# Design review: a minibinder against the Dorea MqsA-family antitoxin

The target is a type II toxin-antitoxin system antitoxin, an MqsA family protein from Dorea, and the sequence used may be one domain of it.

Target sequence: MKDTYRKKEGFLTSSDIRNIREKYGISQSDLCMLLGWGGKTITRYESHQVQDKAHDTILKKIDQDLEWFLSLLNDAKDNISSEAYRKYLETATTLYEEDQGLSRLCLRRRKIF

Starting binder: QAERILRRAEIYEYYYRKNGGDKIHYDIMKKVIRRLKNDRPALEYIARSDKDGIRRAAEEVLAELQ

Predicted structure:
């Protein structure tokens, strides 16, 4: 299975990629838009194609760096329907706020705003 | 709850400013502030904000309560 190869190389599995996207509630094509990728790229990674290392790194970063996801979303504002943008912004902001709550336990708090 | 709503509004105000005072972020920010419609003291407090978008949105929400 292609996921056996992904695991051996330390890559995200197809399920990992789907879970990251679904955490943000963003469509496969809109995520491609945010990342500057071909419109079917995420679809292929979630089904049958193993991502290269560069794309694997990018996907890991958007999973770990909520501020960066918010920045990508803002940069794509005019390329996504207004309705979808509002939905994605609300979801990502909620995730960001939950992450900041957990950061209080580490006695380090990042203020973006 | 008012503090959480204000923190959310400040996030949207940042993007409002970053986009030159755009309508999309203003409307989203105001919708969040409108959740305080039954807490006039909180609205009056945030209407004194030094952040232009937050102050304007709170003032508009207060005006809507008449």
């Amino acid at each position: 299975m292609k996921d056996t190869y992904r695991k051996k190389e330390g890559f995200l599995t197809s399920s990992d990629i789907r879970n990251i996207r679904e955490k943000y509630g963003i469509s496969q094509s809109d995520l491609c838009m945010l990342l500057g990728w071909g419109g079917k790229t995420i679809t292929r990674y979630e089904s049958h194609q193993v991502q290269d290392k560069a794309h694997d790194t990018i996907l890991k970063k958007i999973d770990q760096d909520l501020e960066w996801f918010l920045s990508l979303l803002n940069d794509a504002k005019d390329n996504i329907s207004s309705e979808a943008y509002r939905k994605y912004l609300e979801t990502a902001t909620t995730l960001y706020e939950e992450d900041q709550g957990l950061s209080r336990l580490c006695l380090r708090r990042r203020k973006i705003f | 709850q008012a503090e959480r709503i204000l923190r959310r509004a400040e996030i949207y105000e940042y993007y409002y400013r970053k986009n030159g005072g755009d309508k999309i972020h203003y409307d989203i920010m105001k919708k969040v502030i409108r959740r305080l419609k039954n807490d006039r003291p909180a609205l009056e407090y945030i209407a004194r904000s030094d952040k232009d978008g937050i102050r304007r949105a709170a003032e508009e929400v207060l005006a809507e309560l008449q």

Both the structures and the binding effects described here were computed by prediction models; none was measured in a laboratory.

## Tyr15Phe

Tyr15Phe, within the binding region of the binder, was predicted to have a neutral influence on binding to the target. Tyr15 sat on the binder's first helix, where its ring packed against the target's Leu70, Asn74 and Phe113. Phe15 kept all three of those contacts. The edit removed only a hydroxyl group, and that hydroxyl had made no hydrogen bond to the target in the model. The likely reading is that this position needs the aromatic ring and can spare the polar group. The working design kept Tyr15.

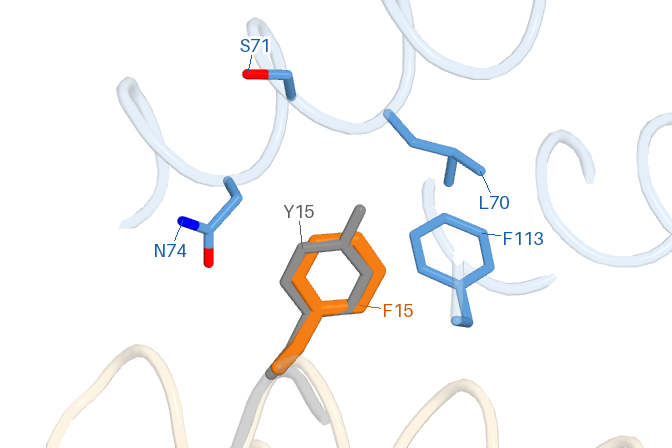
Tyr15Phe beside the target's Leu70, Ser71, Asn74 and Phe113, with the old side chain in gray, the new one in orange and the target's residues in blue. These views use one predicted model apiece and draw its polar contacts as dashes; some don't hold up in repeat predictions, and the text doesn't count them.

## Ile24Glu and His25Glu

Assuming the binder acquired Ile24Glu and His25Glu together, the complex with the target was predicted to be far less stable. Both residues sat at the start of the binder's second helix. Ile24 had packed on the target's Tyr85, while His25 had packed on Lys77 and Tyr85 and hydrogen-bonded to Tyr85. With two glutamates there, the model could not place the mutant on the target with any confidence, so no new contacts can be read. The acids could in principle have paired with nearby Lys77 or Arg86, but that possible gain evidently did not make up for the loss. A plausible reason is that charge replaced a greasy side chain and an aromatic one, though the pair does not show which edit mattered more. Neither was carried forward.

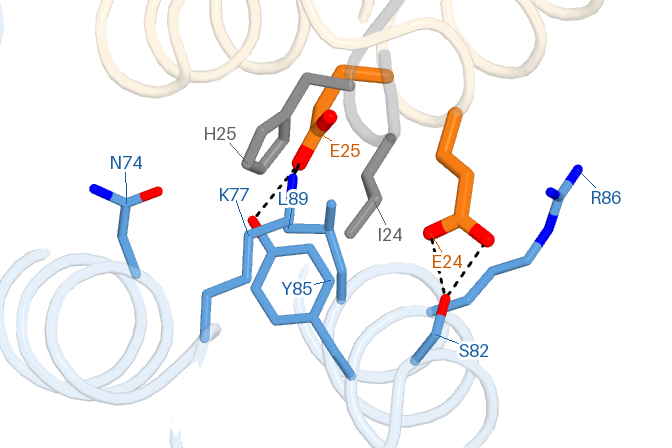
Ile24Glu and His25Glu near the target's Lys77, Tyr85 and Arg86.

## Glu10Asp and Asp27Glu

Computationally, the binder carrying Glu10Asp and Asp27Glu bound unfavorably compared with the working design. These edits kept the negative charge at both positions and changed only the side-chain length. Glu10, on the first helix, had made marginal contact with the target's Phe113; Asp10 stayed just as peripheral, grazing Ile112 and Phe113. On the second helix, Asp27 had lightly touched Arg86, and Glu27 held no lasting contact. The lost touch on Arg86 may have contributed, but the contacts were faint from the outset and explain the result poorly. The two edits were not separated, and both were dropped.

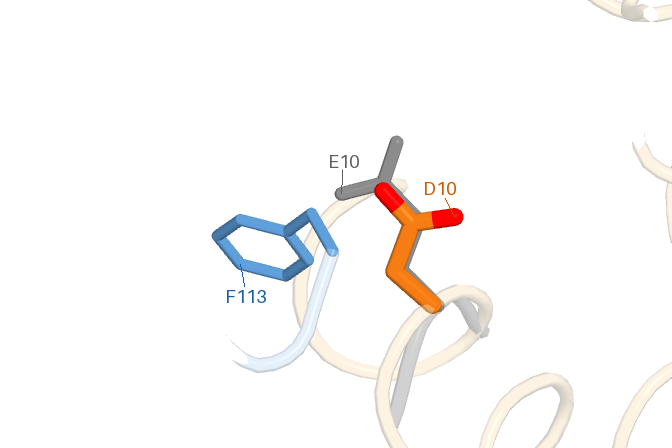
Glu10Asp next to the target's Phe113.

## His25Asp

The interface with the target after His25Asp was, by prediction, plausibly much less stable. This mutant changed His25 alone. The histidine had packed on the target's Lys77 and Tyr85 and hydrogen-bonded to Tyr85. Asp25 is smaller, negatively charged and has no ring, and the model found no dependable placement for the mutant. The probable cause is the loss of the aromatic packing surface, which an acid cannot replace even with Lys77 close by. It also shows that an acid at position 25 is enough by itself to spoil the prediction. His25 stayed in the working design.

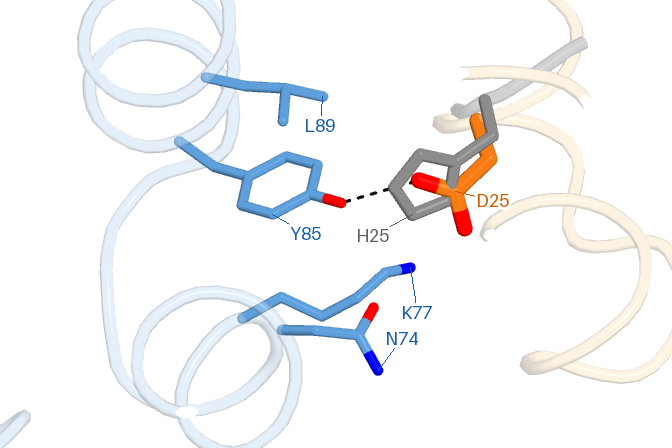
His25Asp near the target's Lys77 and Tyr85.

## Ile28Leu and Lys30Val

Ile28Leu and Lys30Val, made together on the second helix, were predicted to favor binding to the target. Ile28 had packed on the target's Arg86. Leu28, equally greasy but differently branched, packed on Leu89 and Glu90 instead. Position 30 had no steady target contact either before or after its edit. Elsewhere, the binder's Arg4 and Arg7 now packed on Glu97, and Ile24 packed on Arg86. The leucine's contact with Leu89 offers a reasonable explanation, since it pairs two greasy side chains. Still, the edits arrived together, and a contribution from Val30 cannot be excluded. Both were carried forward, so the working design now had Leu28 and Val30.

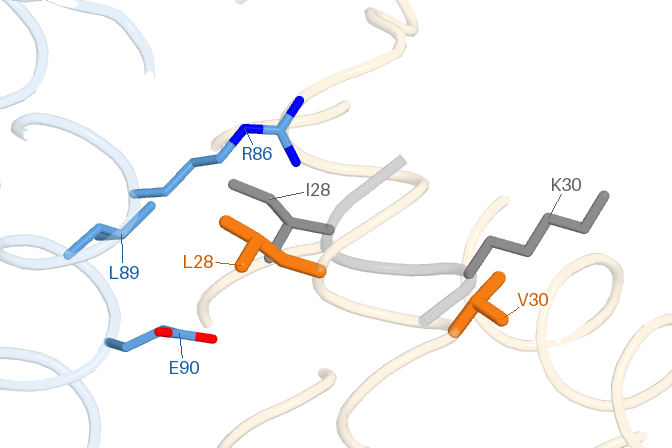
Ile28Leu against the target's Arg86, Leu89 and Glu90, with Lys30Val also shown.

## Tyr12Phe

Assuming the binder acquired Tyr12Phe, the complex with the target was predicted to be less stable. Tyr12 sat on the first helix and packed on the target's Leu89 and Thr93. Phe12 packed on the same two residues, so the visible contacts do not account for the drop. The only chemical difference is the missing hydroxyl, which suggests that its polarity was useful here, although no hydrogen bond to the target was seen. The same kind of edit at Tyr15 had been neutral, so one tyrosine cannot stand in for another. Tyr12 was retained.

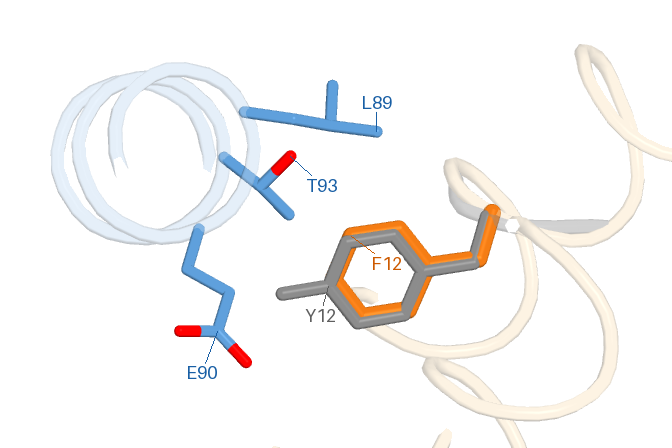
Tyr12Phe beside the target's Leu89, Glu90 and Thr93.

## Tyr14Trp

Computationally, the binder carrying Tyr14Trp bound far less favorably than the working design. Tyr14, on the first helix, had packed on the target's Phe113, near the end of the target chain. Tryptophan is also aromatic, so the edit kept that character while adding a second ring. The model gave the mutant no reliable pose. The extra bulk is the likeliest problem, as the aromatic character was preserved. The working design went on with Tyr14.

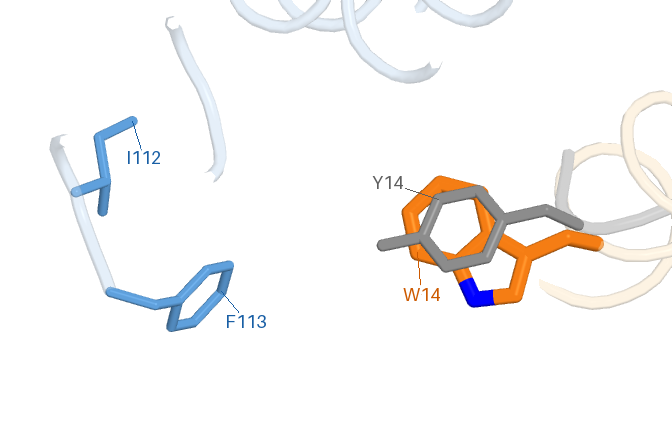
Tyr14Trp near the target's Ile112 and Phe113.

## Lys37Arg

The interface with the target after Lys37Arg was predicted to be plausibly as stable as before. Residue 37 lies in a loop of the binder, and neither the lysine nor the arginine made a steady contact with the target. The edit also kept the positive charge. An even result is what one would expect from a conservative swap away from the interface. Lys37 remained in place.

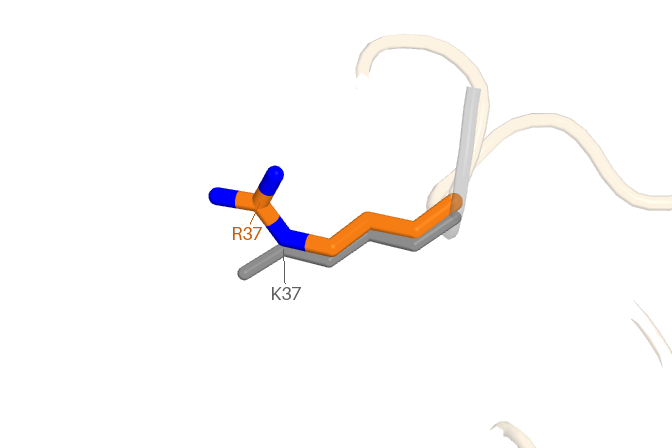
Lys37Arg in its binder loop, with no target residue close enough to be drawn.

## Arg7Gln

Arg7Gln, within the binding region of the binder, was predicted to disfavor binding to the target. Arg7 sat on the first helix, where it packed on the target's Glu97 and formed a salt bridge with it, while also lying close to the like-charged Arg104. Gln7 is neutral and only grazed Glu97. Other contacts went too: the binder's Arg4 no longer packed on Glu97, Ile24 no longer packed on Arg86, and Leu28 no longer packed on Leu89. Removing the positive charge should have eased any repulsion from Arg104, yet the prediction worsened, so the attraction to Glu97 probably counted for more. Arg7 was kept.

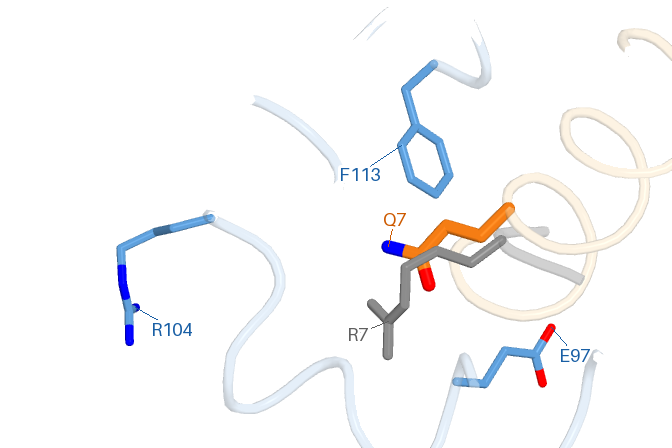
Arg7Gln near the target's Glu97 and Arg104.

## Arg4Tyr and Ile11Met

Assuming the binder acquired Arg4Tyr and Ile11Met, the complex with the target was predicted to be much less stable. Both positions are on the first helix. Arg4 had packed on the target's Glu97 and formed a salt bridge with it; tyrosine carries no positive charge to do the same. Ile11 had packed on Thr93, Tyr96 and Phe113, and methionine is greasy too, but longer and more flexible. No trustworthy pose came back for the mutant. The lost charge at position 4 and the altered shape at position 11 are both candidate causes, and this pair cannot tell them apart. Neither edit entered the working design.

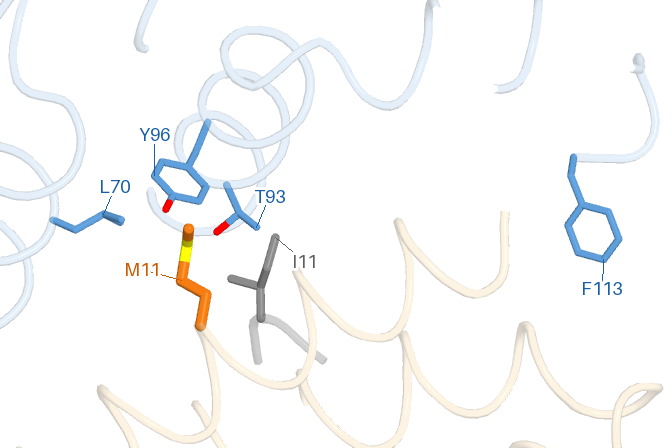
Ile11Met near the target's Thr93, Tyr96 and Phe113.

## Asn19Asp

Computationally, the binder carrying Asn19Asp bound comparably to the working design. Asn19, toward the end of the first helix, had hydrogen-bonded to the target's Asn74. Asp19 kept that hydrogen bond and added a salt bridge with Lys77. Farther along the binder, Ile24 stopped packing on Arg86. The new charge pair and the lost packing may roughly have offset each other. Asn19 stayed.

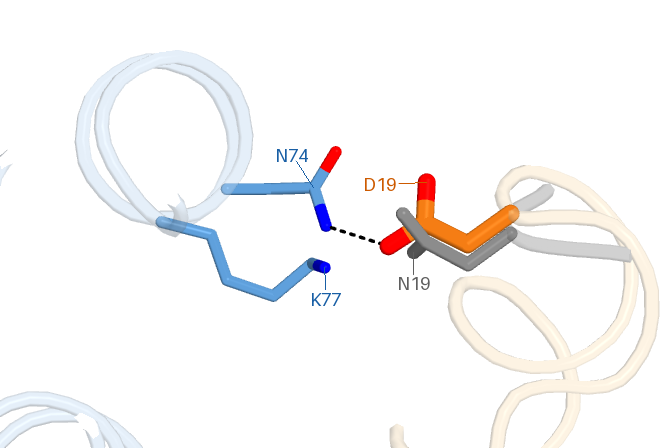
Asn19Asp beside the target's Asn74 and Lys77.

## Ile11Trp

The interface with the target after Ile11Trp was, by prediction, plausibly far less stable. Ile11 had packed on the target's Thr93, Tyr96 and Phe113. Tryptophan is greasy as well, but much larger and flat, and the model could not settle the mutant against the target. Size is the natural suspect, since the position was already surrounded by target side chains. Ile11 was left as it was.

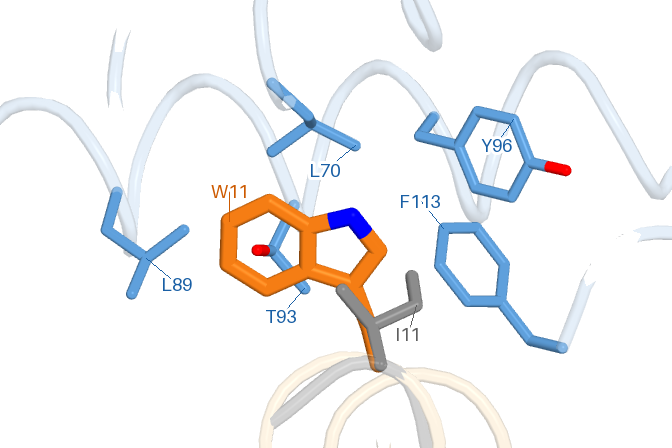
Ile11Trp, laid onto the earlier design's pose, near the target's Thr93, Tyr96 and Phe113.

## Arg35Glu

Arg35Glu, on the binder's second helix, was predicted to favor binding to the target. The edit reversed the side chain's charge from positive to negative. Neither Arg35 nor Glu35 made a steady contact with the target, so the interface itself does not explain the gain. Its cause remains open. Glu35 was carried forward and joined Leu28 and Val30 in the working design.

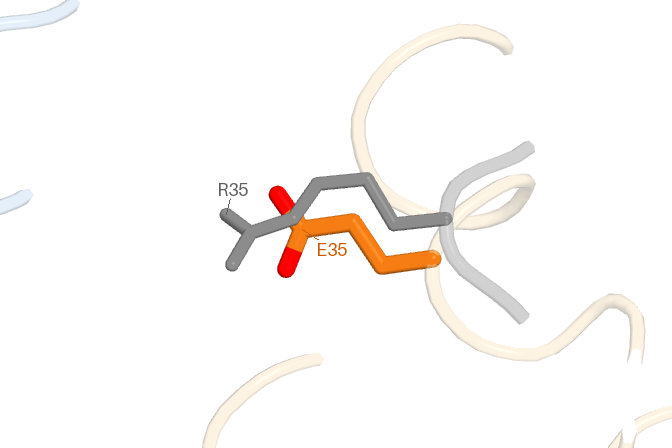
Arg35Glu on the second helix, with no target residue close enough to be drawn.

## Tyr14Phe and Leu28Ile

Assuming the binder acquired Tyr14Phe and Leu28Ile, the complex with the target was predicted to be far less stable. Phe14 still packed on the target's Phe113, as Tyr14 had. Leu28 had packed on Arg86, Leu89 and Glu90, whereas Ile28 kept only Arg86. Ile24 picked up packing on Lys77. The lost contact with Leu89 and Glu90 may explain part of the fall, but the missing hydroxyl at position 14 could matter as well, and the edits were not tested apart. The working design kept Tyr14 and Leu28.

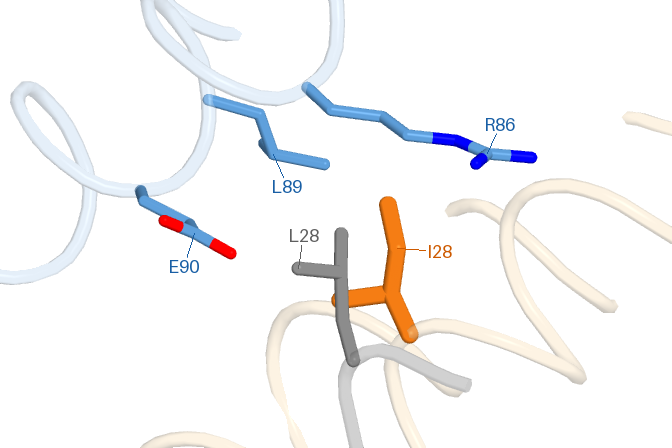
Leu28Ile against the target's Arg86, Leu89 and Glu90.

## Asn19Asp and Leu28Glu

Computationally, the binder carrying Asn19Asp and Leu28Glu bound much less favorably than the working design. Asn19 had hydrogen-bonded to the target's Asn74, and Leu28 had packed on Arg86, Leu89 and Glu90. The model offered no credible pose for the mutant. Asn19Asp alone had been about neutral in an earlier working design, so suspicion falls on Leu28Glu, which put a negative charge beside the target's Glu90 and greasy Leu89. That remains an inference, because Leu28Glu was not tried by itself. Both edits were set aside.

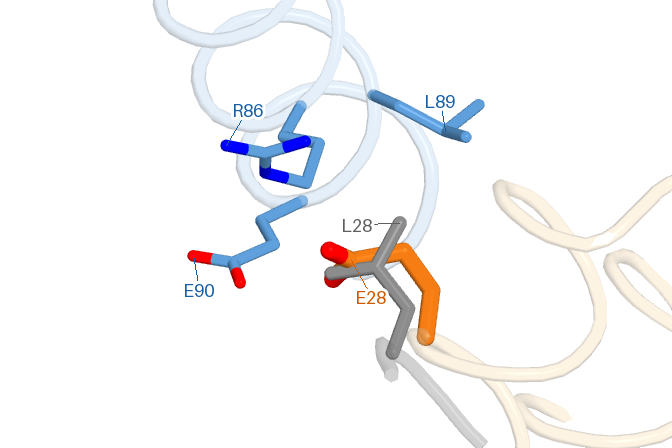
Leu28Glu near the target's Arg86, Leu89 and Glu90.

## Glu10Leu

The interface with the target after Glu10Leu was predicted to be plausibly less stable. Glu10 had only brushed the target's Phe113. Leu10, greasy rather than charged, made equally slight contact with Cys106 and Ile112, while the binder's Tyr45 began to pack on Phe113. These changes do not clearly explain the decline; at most, they suggest that added greasiness at this edge found little to hold. Glu10 was retained.

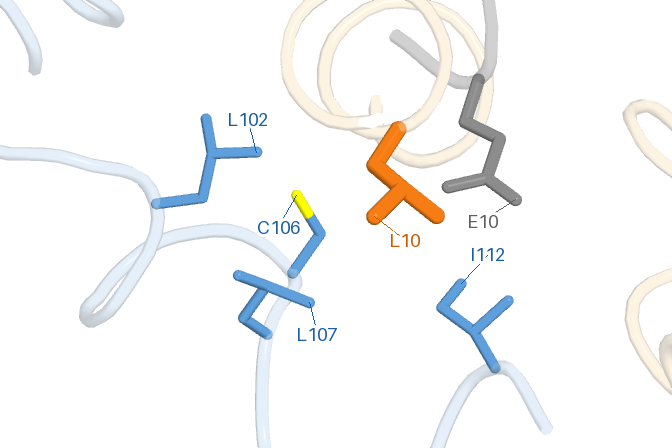
Glu10Leu near the target's Cys106 and Ile112.

## Tyr12Phe, with Glu35 in place

Tyr12Phe, made this time in the working design containing Glu35, was predicted to disfavor binding to the target. Tyr12 packed on the target's Leu89 and Thr93; Phe12 held both and also packed on Glu90. The packing was therefore no poorer, and the contacts again fail to explain the loss. As before, the missing hydroxyl is the only direct chemical change, so its polarity probably has some value. Tyr12 stayed.

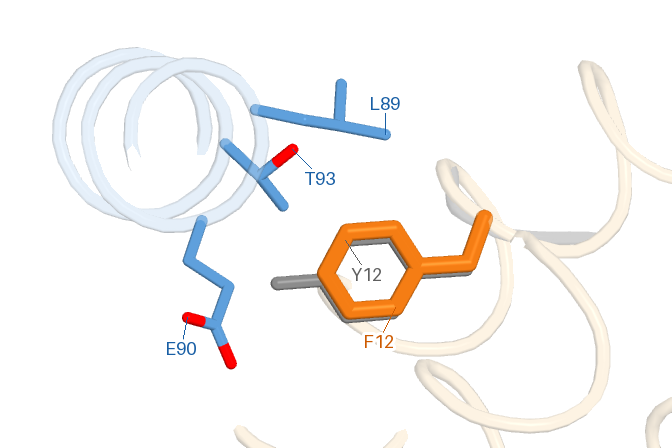
Tyr12Phe, in the design with Glu35, beside the target's Leu89, Glu90 and Thr93.

## Ile11Val

Assuming the binder acquired Ile11Val, the complex with the target was predicted to be more stable. Ile11 had packed on the target's Thr93, Tyr96 and Phe113. Val11, slightly smaller but still greasy and branched, kept all three and also packed on Leu70. A compact side chain probably suits this crowded spot better. Val11 was carried forward.

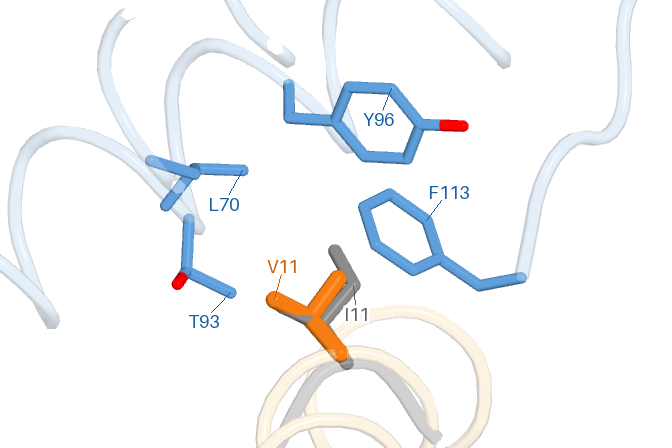
Ile11Val among the target's Leu70, Thr93, Tyr96 and Phe113.

## The overall best design

The best design combined Ile11Val, Ile28Leu, Lys30Val and Arg35Glu, and was predicted to bind far better than the starting binder.

Final binder: QAERILRRAEVYEYYYRKNGGDKIHYDLMVKVIRELKNDRPALEYIARSDKDGIRRAAEEVLAELQ

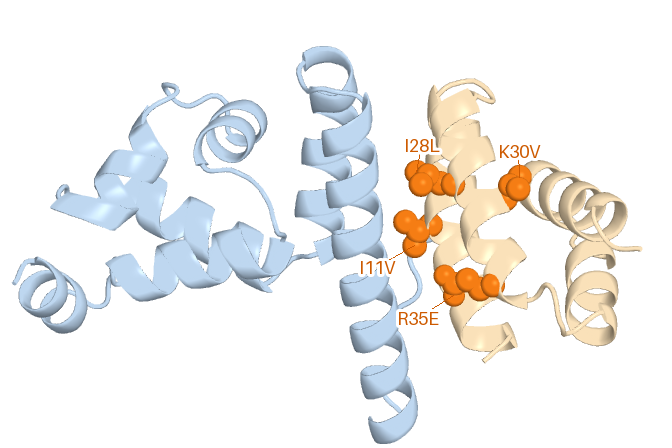
The whole final complex, with the target in pale blue, the binder in pale orange and the side chains that differ from the start as orange spheres.

## What this target wants from a binder

The predictions favor a first helix that lays a compact greasy residue and several tyrosines across the target's helices and its Phe113. Position 11 wants something small and branched: valine did better than isoleucine, tryptophan did far worse, and methionine failed in company with Arg4Tyr. Position 15 needs an aromatic ring, with or without the hydroxyl. Position 12 favors tyrosine over phenylalanine, for reasons the contacts do not show. Tyr14 is best left alone, since tryptophan was strongly disfavored and phenylalanine was tried only alongside Leu28Ile.

Near the target's Glu97, positive charge is favored. Arg7 earned its place despite lying near Arg104, and Arg4 makes a similar salt bridge, though its replacement was never tested alone. Position 19 accepts either asparagine or aspartate.

On the second helix, His25 should stay, as aspartate there was strongly disfavored. Leucine looks best at position 28, where it reaches the target's Leu89 and Glu90, but every test there came with a second edit. Acids are best avoided at positions 25 and 28, and probably at 24.

Away from the main contacts, Glu10 is better kept than made greasy. Glu35 helped without touching the target, a reminder that contacts alone do not account for every predicted gain.